# Nanobody substitutions against a Paenibacillus YheC/YheD family protein

A tyrosine stands out at this site on the target, a YheC/YheD family protein from Paenibacillus. Its ring lies near a helix that mixes small alanines and nonpolar side chains with histidine, arginine and glutamine.

Target sequence: MKSGKKRRHRISDKWAKTNALLGDKGLRLYIPQTRRFSQYTLRSMLEAYGMVYVKPVRGSLGRGVMRVEREAGGGYAYQLGSNRRSFGSFDACHLAIKRDIAGKSYLVQRGIHLLKYEGRAFDLRVVVQKSPSGGFEATGTVARVSYPGKIVTNGSQGGTILPADQVLQPHVGSGQKDAMIAHLERIGIQTIRQLRRRYPGMVEIGLDIAIDSQLRPWILEVNTTPDHCPFAILQDQTMIRRIIHYGRQYGVTYRLNCNKAKTVL

Starting nanobody (VHH): EVQLVESGGGLVQAGGSLRLFCAASGFTFSGYGMAWLRQAPGKRREWVALIFNGIGPTYAKSVKDRFTISRDNAKNTVSLQMNSLKPEDTAIYFCAKLSADTSDKGLSWGQGTQVTVSS

Computed backbone of the complex, before any changes:
């Protein structure tokens, strides 16, 4: 999906976006530590966190994302897609990852243990847009539930789209899920305001937010030209209509060819 | 062992103000979201306010603009300033630690403090 020519702010560099967000003292509390991939950064972050994600600086649809873990017995493993490999030493694991990276630029990010819905990890997509009345508003929140055995929640990799309140209810209870969603919306608005300090023409973002067992939100990624298909395939069309309406006000018409994600587990 | 001890409840006339306090111990306080809930006689427990570090707080519609939640990470306390109190605010108020690992749907909470608002 492309925005209008004068308002296009496709920022594909995840490292640049992360650094822009770290300038906000409140937001940096919710950004998992992220560093450029190297042998040193992989080793040190595995030592600190036990689990990290190695992901391309530029990329989409969860492609090329690896989960890397220290194993309880002293070994190492990483998973790419559904393919998990184990190694007896760090050096062997690092070499295999380096071969899969194939010279491209990657990041290492602290792994967050995601909450689960019916045994499957999920994250939340929060959309924030320039409002017709001025300022910015959160226009949609939706859950993305991973396909069994996958390490990403993207619909193109078999993920399932569910209403956010449905996946949150087992964890925060009836009535409290709206408060949690409102909190994620505030994070989203603060995020686009911070990004606009560096990218002043930005009119919309999609945040991928994880929630951990302490119910803390973590900003995993910010998409500057988000795909709104997850909202178009929900039974309740209220959010997608609002998203489309707001986009029209800044000259964007969305092409919504939504045939890759599911809405039933 | 997680402990949350509420205080500051009492009897107050409608239109009045009251400040509740919650002392927390037994966990790394700064690592968790904190909340106030309340339960009126014959009613189910409901959210009042939610606060995380670094991002502004969230309130139930019924108390927005009248109540203010705050936290002090140095003292491990949460407070709730309640202004323009109404008889409908009469309830036992509970401080809660947010967590998905409890049988109370992601909450650990204290014994509560009674707030009674007379008309």
């Amino acid at each position: 999906m492309k925005s209008g020519k004068k308002r296009r702010h496709r920022i594909s560099d995840k490292w640049a976006k992360t650094n822009a967000l770290l300038g906000d003292k409140g937001l940096r509390l919710y950004i998992p530590q992220t560093r450029r991939f190297s042998q040193y950064t992989l080793r040190s972050m595995l030592e600190a966190y036990g689990m990290v994600y190695v992901k391309p600086v530029r990329g989409s649809l969860g492609r090329g994302v690896m989960r890397v873990e220290r194993e309880a017995g002293g070994g190492y493993a990483y998973q790419l897609g559904s393919n998990r490999r184990s190694f007896g030493s760090f050096d062997a694991c690092h070499l295999a990852i380096k071969r899969d990276i194939a010279g491209k630029s990657y990041l290492v990010q602290r792994g967050i243990h995601l909450l689960k819905y019916e045994g499957r990890a999920f994250d939340l997509r929060v959309v924030v847009q320039k409002s017709p009345s001025g300022g910015f508003e959160a226009t949609g929140t939706v859950a993305r539930v991973s396909y069994p055995g996958k390490i990403v929640t993207n619909g193109s990799q078999g993920g399932t789209i569910l209403p956010a309140d449905q996946v949150l209810q087992p964890h925060v209870g009836s009535g409290q899920k709206d408060a949690m969603i409102a909190h994620l919306e505030r994070i989203g608005i603060q995020t686009i305001r911070q990004l606009r300090r560096r990218y002043p023409g930005m009119v919309e973002i999609g945040l991928d937010i994880a929630i951990d067992s302490q119910l803390r939100p973590w900003i995993l990624e910010v998409n500057t030209t988000p795909d709104h298909c997850p909202f178009a395939i929900l039974q309740d069309q209220t959010m997608i209509r609002r998203i489309i309406h707001y986009g029209r006000q800044y000259g964007v018409t969305y092409r919504l060819n939504c045939n890759k994600a599911k809405t039933v587990l | 062992e997680v402990q949350l001890v509420e205080s500051g409840g009492g009897l107050v006339q409608a239109g009045g103000s009251l400040r509740l306090f919650c002392a927390a111990s037994g966990f790394t306080f700064s690592g968790y979201g904190m909340a106030w809930l309340r339960q009126a006689p014959g009613k189910r427990r409901e959210w009042v306010a939610l606060i995380f570090n670094g991002i502004g707080p969230t309130y139930a519609k019924s108390v927005k603009d009248r109540f203010t939640i705050s936290r002090d990470n140095a003292k491990n306390t949460v407070s709730l300033q309640m202004n323009s109190l109404k008889p409908e605010d009469t309830a036992i108020y509970f401080c809660a630690k947010l967590s998905a690992d409890t049988s109370d749907k992601g909450l650990s909470w204290g014994q509560g403090t009674q707030v009674t608002v007379s008309s």

All structures are models, and calculation rather than experiment decides whether a substitution strengthens binding, weakens it or leaves it alone. Numbering is sequential along each chain and follows no antibody scheme.

The starting design serves as the first lead. Its CDR2 lies against target Y30 and the helix around H183, while CDR3 reaches target L115, S213 and L215. Binder Y32 in CDR1 hydrogen-bonds to target Q214, and framework W47 rests on target Q176.

## T58→S and K105→N

Binder T58 in CDR2 rests on target A182, while K105 in CDR3 has no lasting contact. With both replaced, predicted affinity is lower, and the start remains the current lead. S58 only grazes target A182, H183 and R186, and N105 brushes target H171. Losing threonine's methyl may loosen the fit, though either substitution could be responsible.

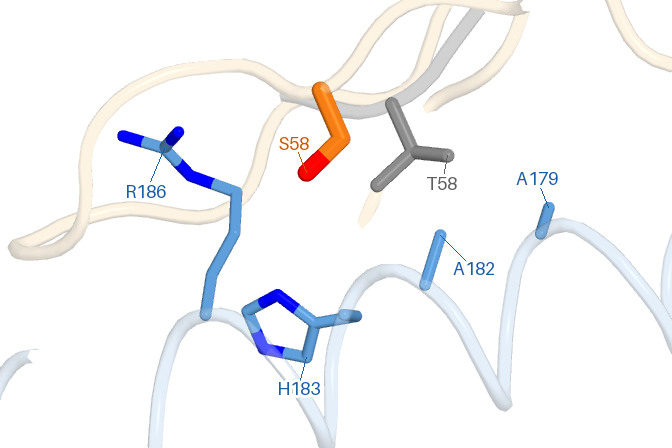
T58→S is shown with the old side chain in gray, the new in orange, and target A179, A182, H183 and R186 in blue. These views use one predicted model apiece and draw its polar contacts as dashes; the discussion ignores those that don't recur across predictions.

## F52→I and G106→R

The ring of binder F52 in CDR2 lies against target M180, H183, L215 and P217; G106 in CDR3 has no regular partner. This design is expected to be a much weaker binder and is dropped. It cannot be placed reliably on the target. Isoleucine may fail to replace the broad aromatic face, or arginine may disturb CDR3.

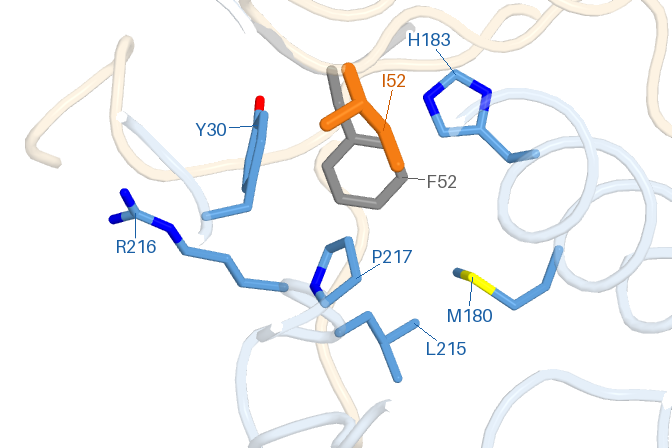
F52→I appears with target Y30, M180, H183, L215 and P217.

## N53→V and G56→W

These CDR2 residues hydrogen-bond through their backbones, N53 to target Y30 and G56 to target R186. The calculation disfavors the pair, so the current lead stands.

V53 meets target R216, W56 spreads over target G26, L27, Y30, R186, I187 and Q190, and binder T58 gains a hydrogen bond to target H183. However, both backbone bonds disappear, and binder I55 loses target Y30, H183 and I187. The indole may displace interactions worth more than those it adds.

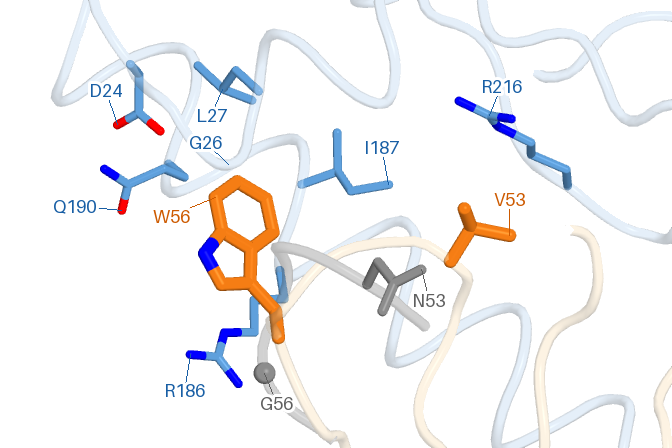
G56→W and N53→V are drawn with target G26, L27, R186, I187, Q190 and R216.

## N53→L and D101→W

Binder N53 makes its backbone bond to target Y30, and D101 in CDR3 only skims target S213. The design is predicted to bind more tightly and becomes the current lead.

L53 keeps the bond, while W101 lies against target L29, Y30 and R216. The nanobody shifts, and its G54 and G56 backbones gain hydrogen bonds to target Q190. Binder Y32, F52 and L98 lose packing against target Q214, P217 and L215, respectively. An indole suits nonpolar and arginine neighbors, which may explain the gain, but neither substitution is tested alone.

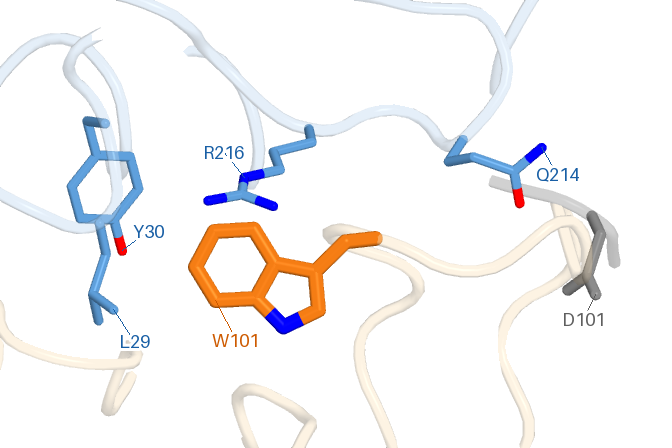
D101→W is shown near target L29, Y30, Q214 and R216, with the old binder overlaid on the new placement.

## L50→M, T58→I and S103→R

In the current lead's CDR2, L50 touches target A179 and T58 now touches target R186; S103 in CDR3 makes no persistent contact. Predicted affinity is lower, and none of the three is kept. M50 still meets A179, I58 moves to target A182, and R103 merely brushes target H171, S213 and Q214. Leaving R186 could matter, but the contacts identify no clear cause.

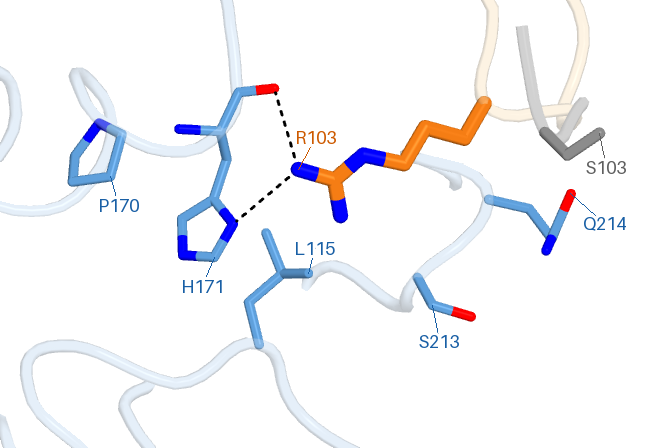
S103→R appears beside target L115, P170, H171, S213 and Q214.

## P57→Y, S99→G and K105→F

Binder P57 in CDR2 grazes target R186. In CDR3, S99 has no stable partner and K105 now leans on target L215. The calculation strongly disfavors this design, which is discarded. No dependable complex emerges. Removing a proline and adding a glycine could loosen both loops, or the new rings may not fit.

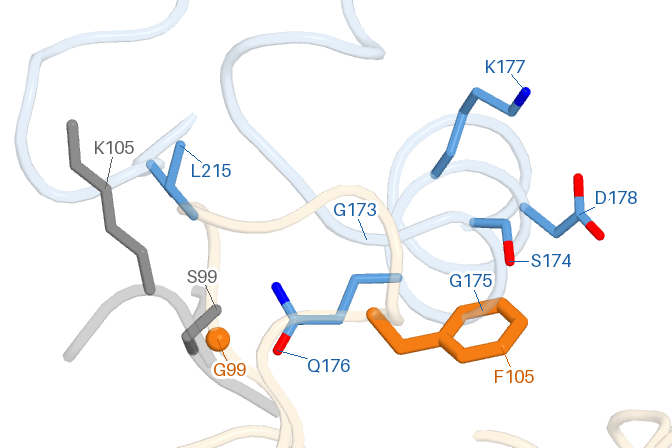
K105→F and S99→G are overlaid on the earlier placement, near target G175, Q176, D178 and L215.

## A100→G, W101→G and K105→N

Within CDR3, A100 no longer holds a contact, W101 covers target L29, Y30 and R216, and K105 meets target L215. The design is predicted to bind far more weakly, leaving the current lead unchanged.

The nanobody moves. G100 and G101 form backbone-to-backbone hydrogen bonds with target S213 and H171, respectively, and N105 disengages. Binder I55 gains target G26 and L27, and T102 gains target P170, but CDR2 loses its bonds to target Q190 and the T58 contact with R186. The new interactions probably cannot repay these losses and the missing indole.

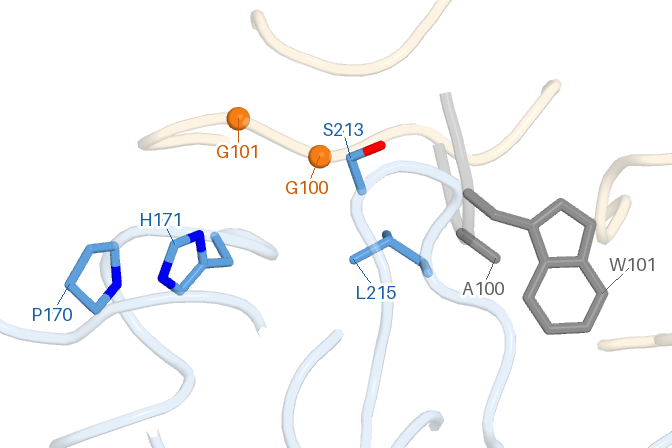
W101→G and A100→G are drawn with target P170, H171, S213 and L215, with the old binder superposed on the new placement.

## G54→F, G56→A and T102→S

Both CDR2 glycines hydrogen-bond through the backbone to target Q190, while T102 in CDR3 lightly touches target Q214 and L215. Predicted affinity is much lower, and the design is set aside. Its position on the target is uncertain. Glycine allows close approach and unusual backbone angles, which this turn may need, although the combined change cannot show which position matters.

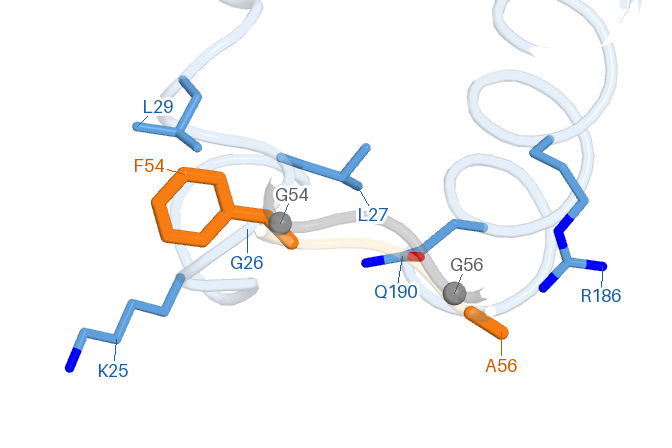
G54→F and G56→A are superposed on the earlier placement, beside target G26, L27, L29, R186 and Q190.

## T102→K

Binder T102 sits at the fringe of target Q214 and L215. With lysine there, the design is expected to be a weaker binder, so threonine stays. K102 packs against L215, but binder W101 loses target Y30. The longer side chain appears to gain its contact at its neighbor's expense.

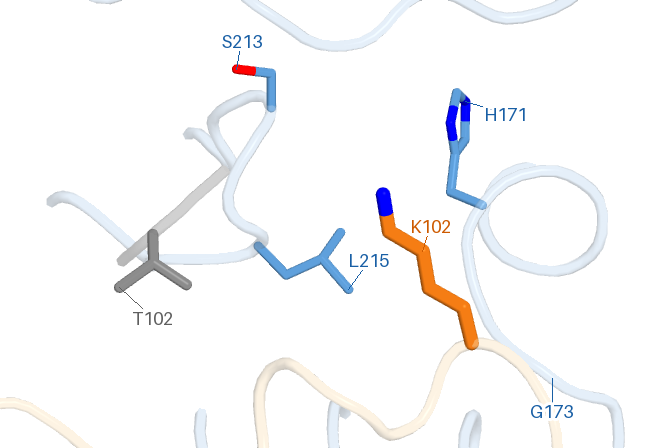
T102→K is shown with target H171, G173, S213 and L215, with the old binder overlaid on the new placement.

## I55→V, S99→P and A100→G

Binder I55 in CDR2 contacts target Y30, R186, I187 and Q190; neither S99 nor A100 in CDR3 engages consistently. The calculation favors this design, and it becomes the current lead.

V55 retains all those partners except Y30. P99 rests on target L215, and the G100 backbone hydrogen-bonds to target Q176. Binder W101 now lies against target Q176 and A179. A rigid proline beside a flexible glycine may redirect CDR3 toward the helix, though the substitutions' separate contributions are unknown.

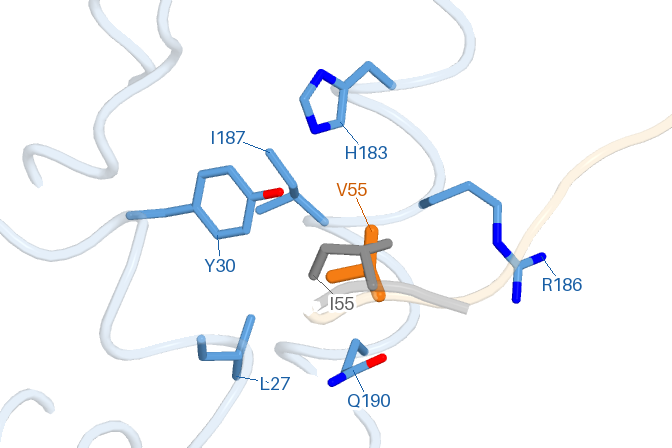
I55→V appears among target L27, Y30, H183, R186, I187 and Q190.

## V55→I and W101→N

Binder V55 nestles against target R186, I187 and Q190. W101 covers target Q176 and A179 and bonds to Q176 through its backbone. The design is predicted to bind much more weakly and is not retained. The model finds no reliable bound arrangement. Since earlier leads accommodate I55, losing the indole is the likelier cause.

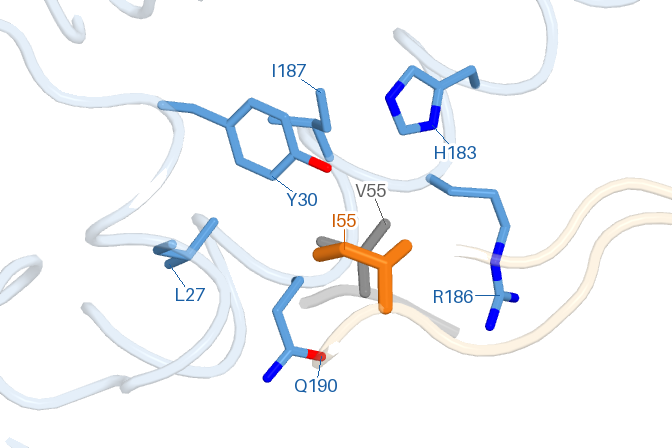
V55→I is drawn with target L27, Y30, H183, R186, I187 and Q190.

## L53→D, V55→I and G100→P

The backbones of binder L53 and G100 bond to target Y30 and Q176, respectively, and V55 touches target R186, I187 and Q190. Predicted affinity is far lower, so the current lead holds. There is no trustworthy complex to inspect. Proline restricts the backbone and lacks an amide hydrogen, which could disrupt the Q176 bond, while aspartate may be poorly suited to the nonpolar surface near Y30.

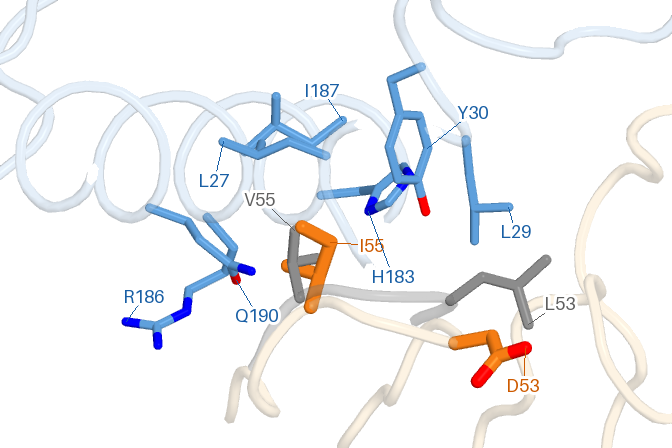
V55→I and L53→D appear with target L29, Y30, R186, I187 and Q190.

## L50→I

Binder L50 in CDR2 sits against target A179. Its isomer is disfavored by the calculation, and leucine stays. I50 keeps that contact and framework W47 also reaches A179, but binder P99 loses target L215. Branching nearer the backbone may nudge the neighboring CDR3 out of place.

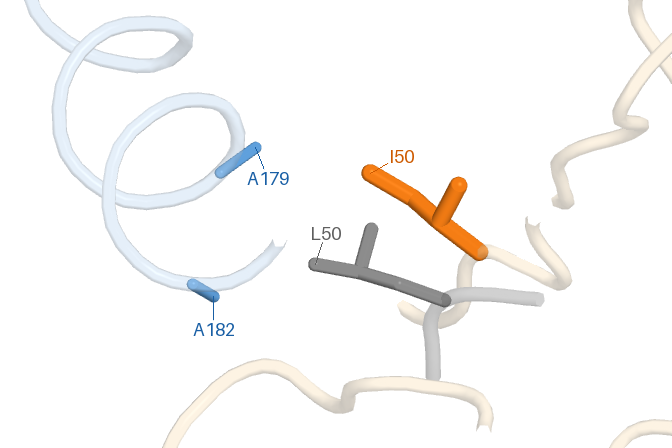
L50→I is shown beside target A179 and A182.

## L53→I

Binder L53 engages target Y30 through a backbone hydrogen bond. The isoleucine design is expected to be a weaker binder and is dropped. I53 preserves the bond and adds packing against target L29, so the contacts do not explain the result. Valine here also belongs to a disfavored design, hinting that beta branching strains this part of CDR2.

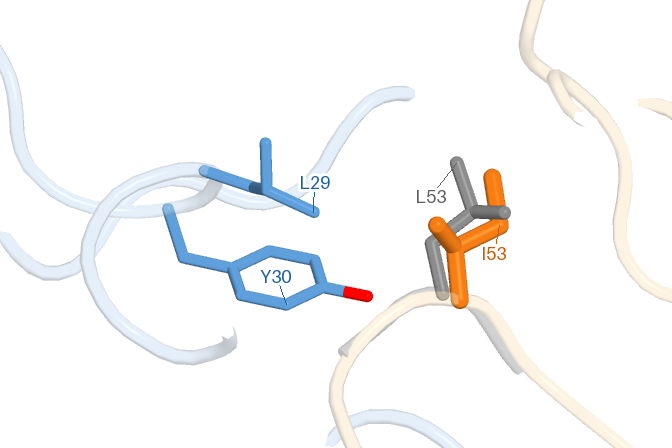
L53→I appears next to target L29 and Y30.

## F52→I

In the current lead, binder F52 lies across target A182, H183 and R186. Changed alone to isoleucine, it gives a much lower predicted affinity, and phenylalanine is retained. As with the earlier design carrying I52, no convincing placement results, but here the substitution is isolated. A flat ring probably fits against histidine and arginine in a way that a branched aliphatic group cannot.

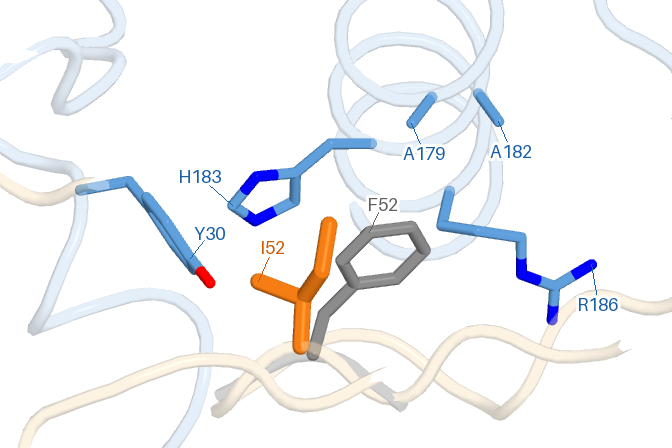
F52→I is overlaid on the earlier placement, with target Y30, A179, A182, H183 and R186.

## L98→F

Binder L98 in CDR3 has no sustained target contact in the current lead. With phenylalanine, the design is predicted to bind more tightly, and the substitution is kept. F98 reaches target A179, M180 and H183. The larger ring likely fills space against the helix that leucine leaves open.

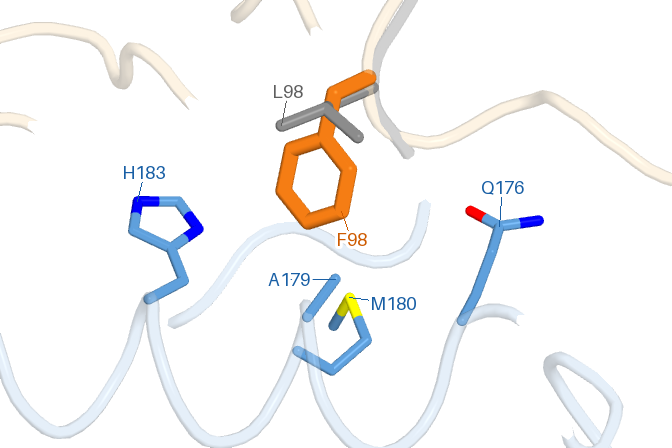
L98→F is drawn with target Q176, A179, M180 and H183.

## N53→L, I55→V, L98→F, S99→P, A100→G and D101→W together

The last design carries these six substitutions and is the best overall. Its interface is modelled with confidence, and it is expected to be a far stronger binder than the start.

Final sequence: EVQLVESGGGLVQAGGSLRLFCAASGFTFSGYGMAWLRQAPGKRREWVALIFLGVGPTYAKSVKDRFTISRDNAKNTVSLQMNSLKPEDTAIYFCAKFPGWTSDKGLSWGQGTQVTVSS

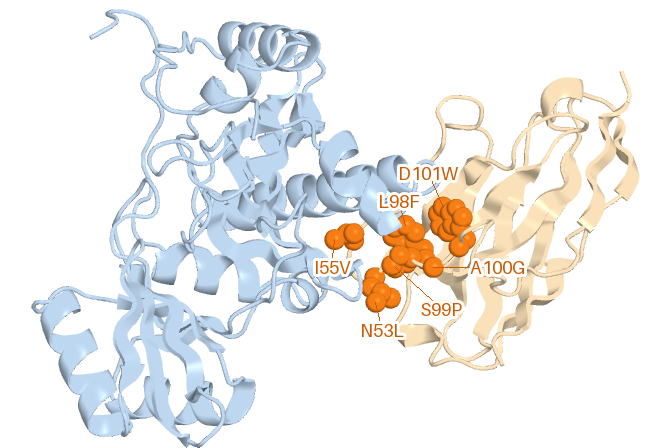
The whole final complex is shown with the target in pale blue, the binder in pale orange and side chains that differ from the start as orange spheres.

## What this target wants from a binder

The predictions favor aromatic and nonpolar cover along the target helix from Q176 to Q190. Single substitutions support binder F52 against target A182, H183 and R186, and binder F98 against target A179, M180 and H183. Binder W101, on target Q176 and A179, is also favored, though only combined changes test it. Leucine is preferred to isoleucine at binder positions 50 and 53, while V55 and T58 supply compact packing around target R186.

The favored loops also present their backbones to polar groups: binder L53 to target Y30, G54 to Q190, G56 to R186 and G100 to Q176. Binder P99 adds a nonpolar contact with target L215.

The calculation disfavors designs that remove the rings at binder positions 52 or 101, enlarge the glycines at 54, 56 or 100, or put lysine at 102. Extra contact alone is a poor guide, since several designs gain it while disturbing a neighbor and are predicted to bind more weakly.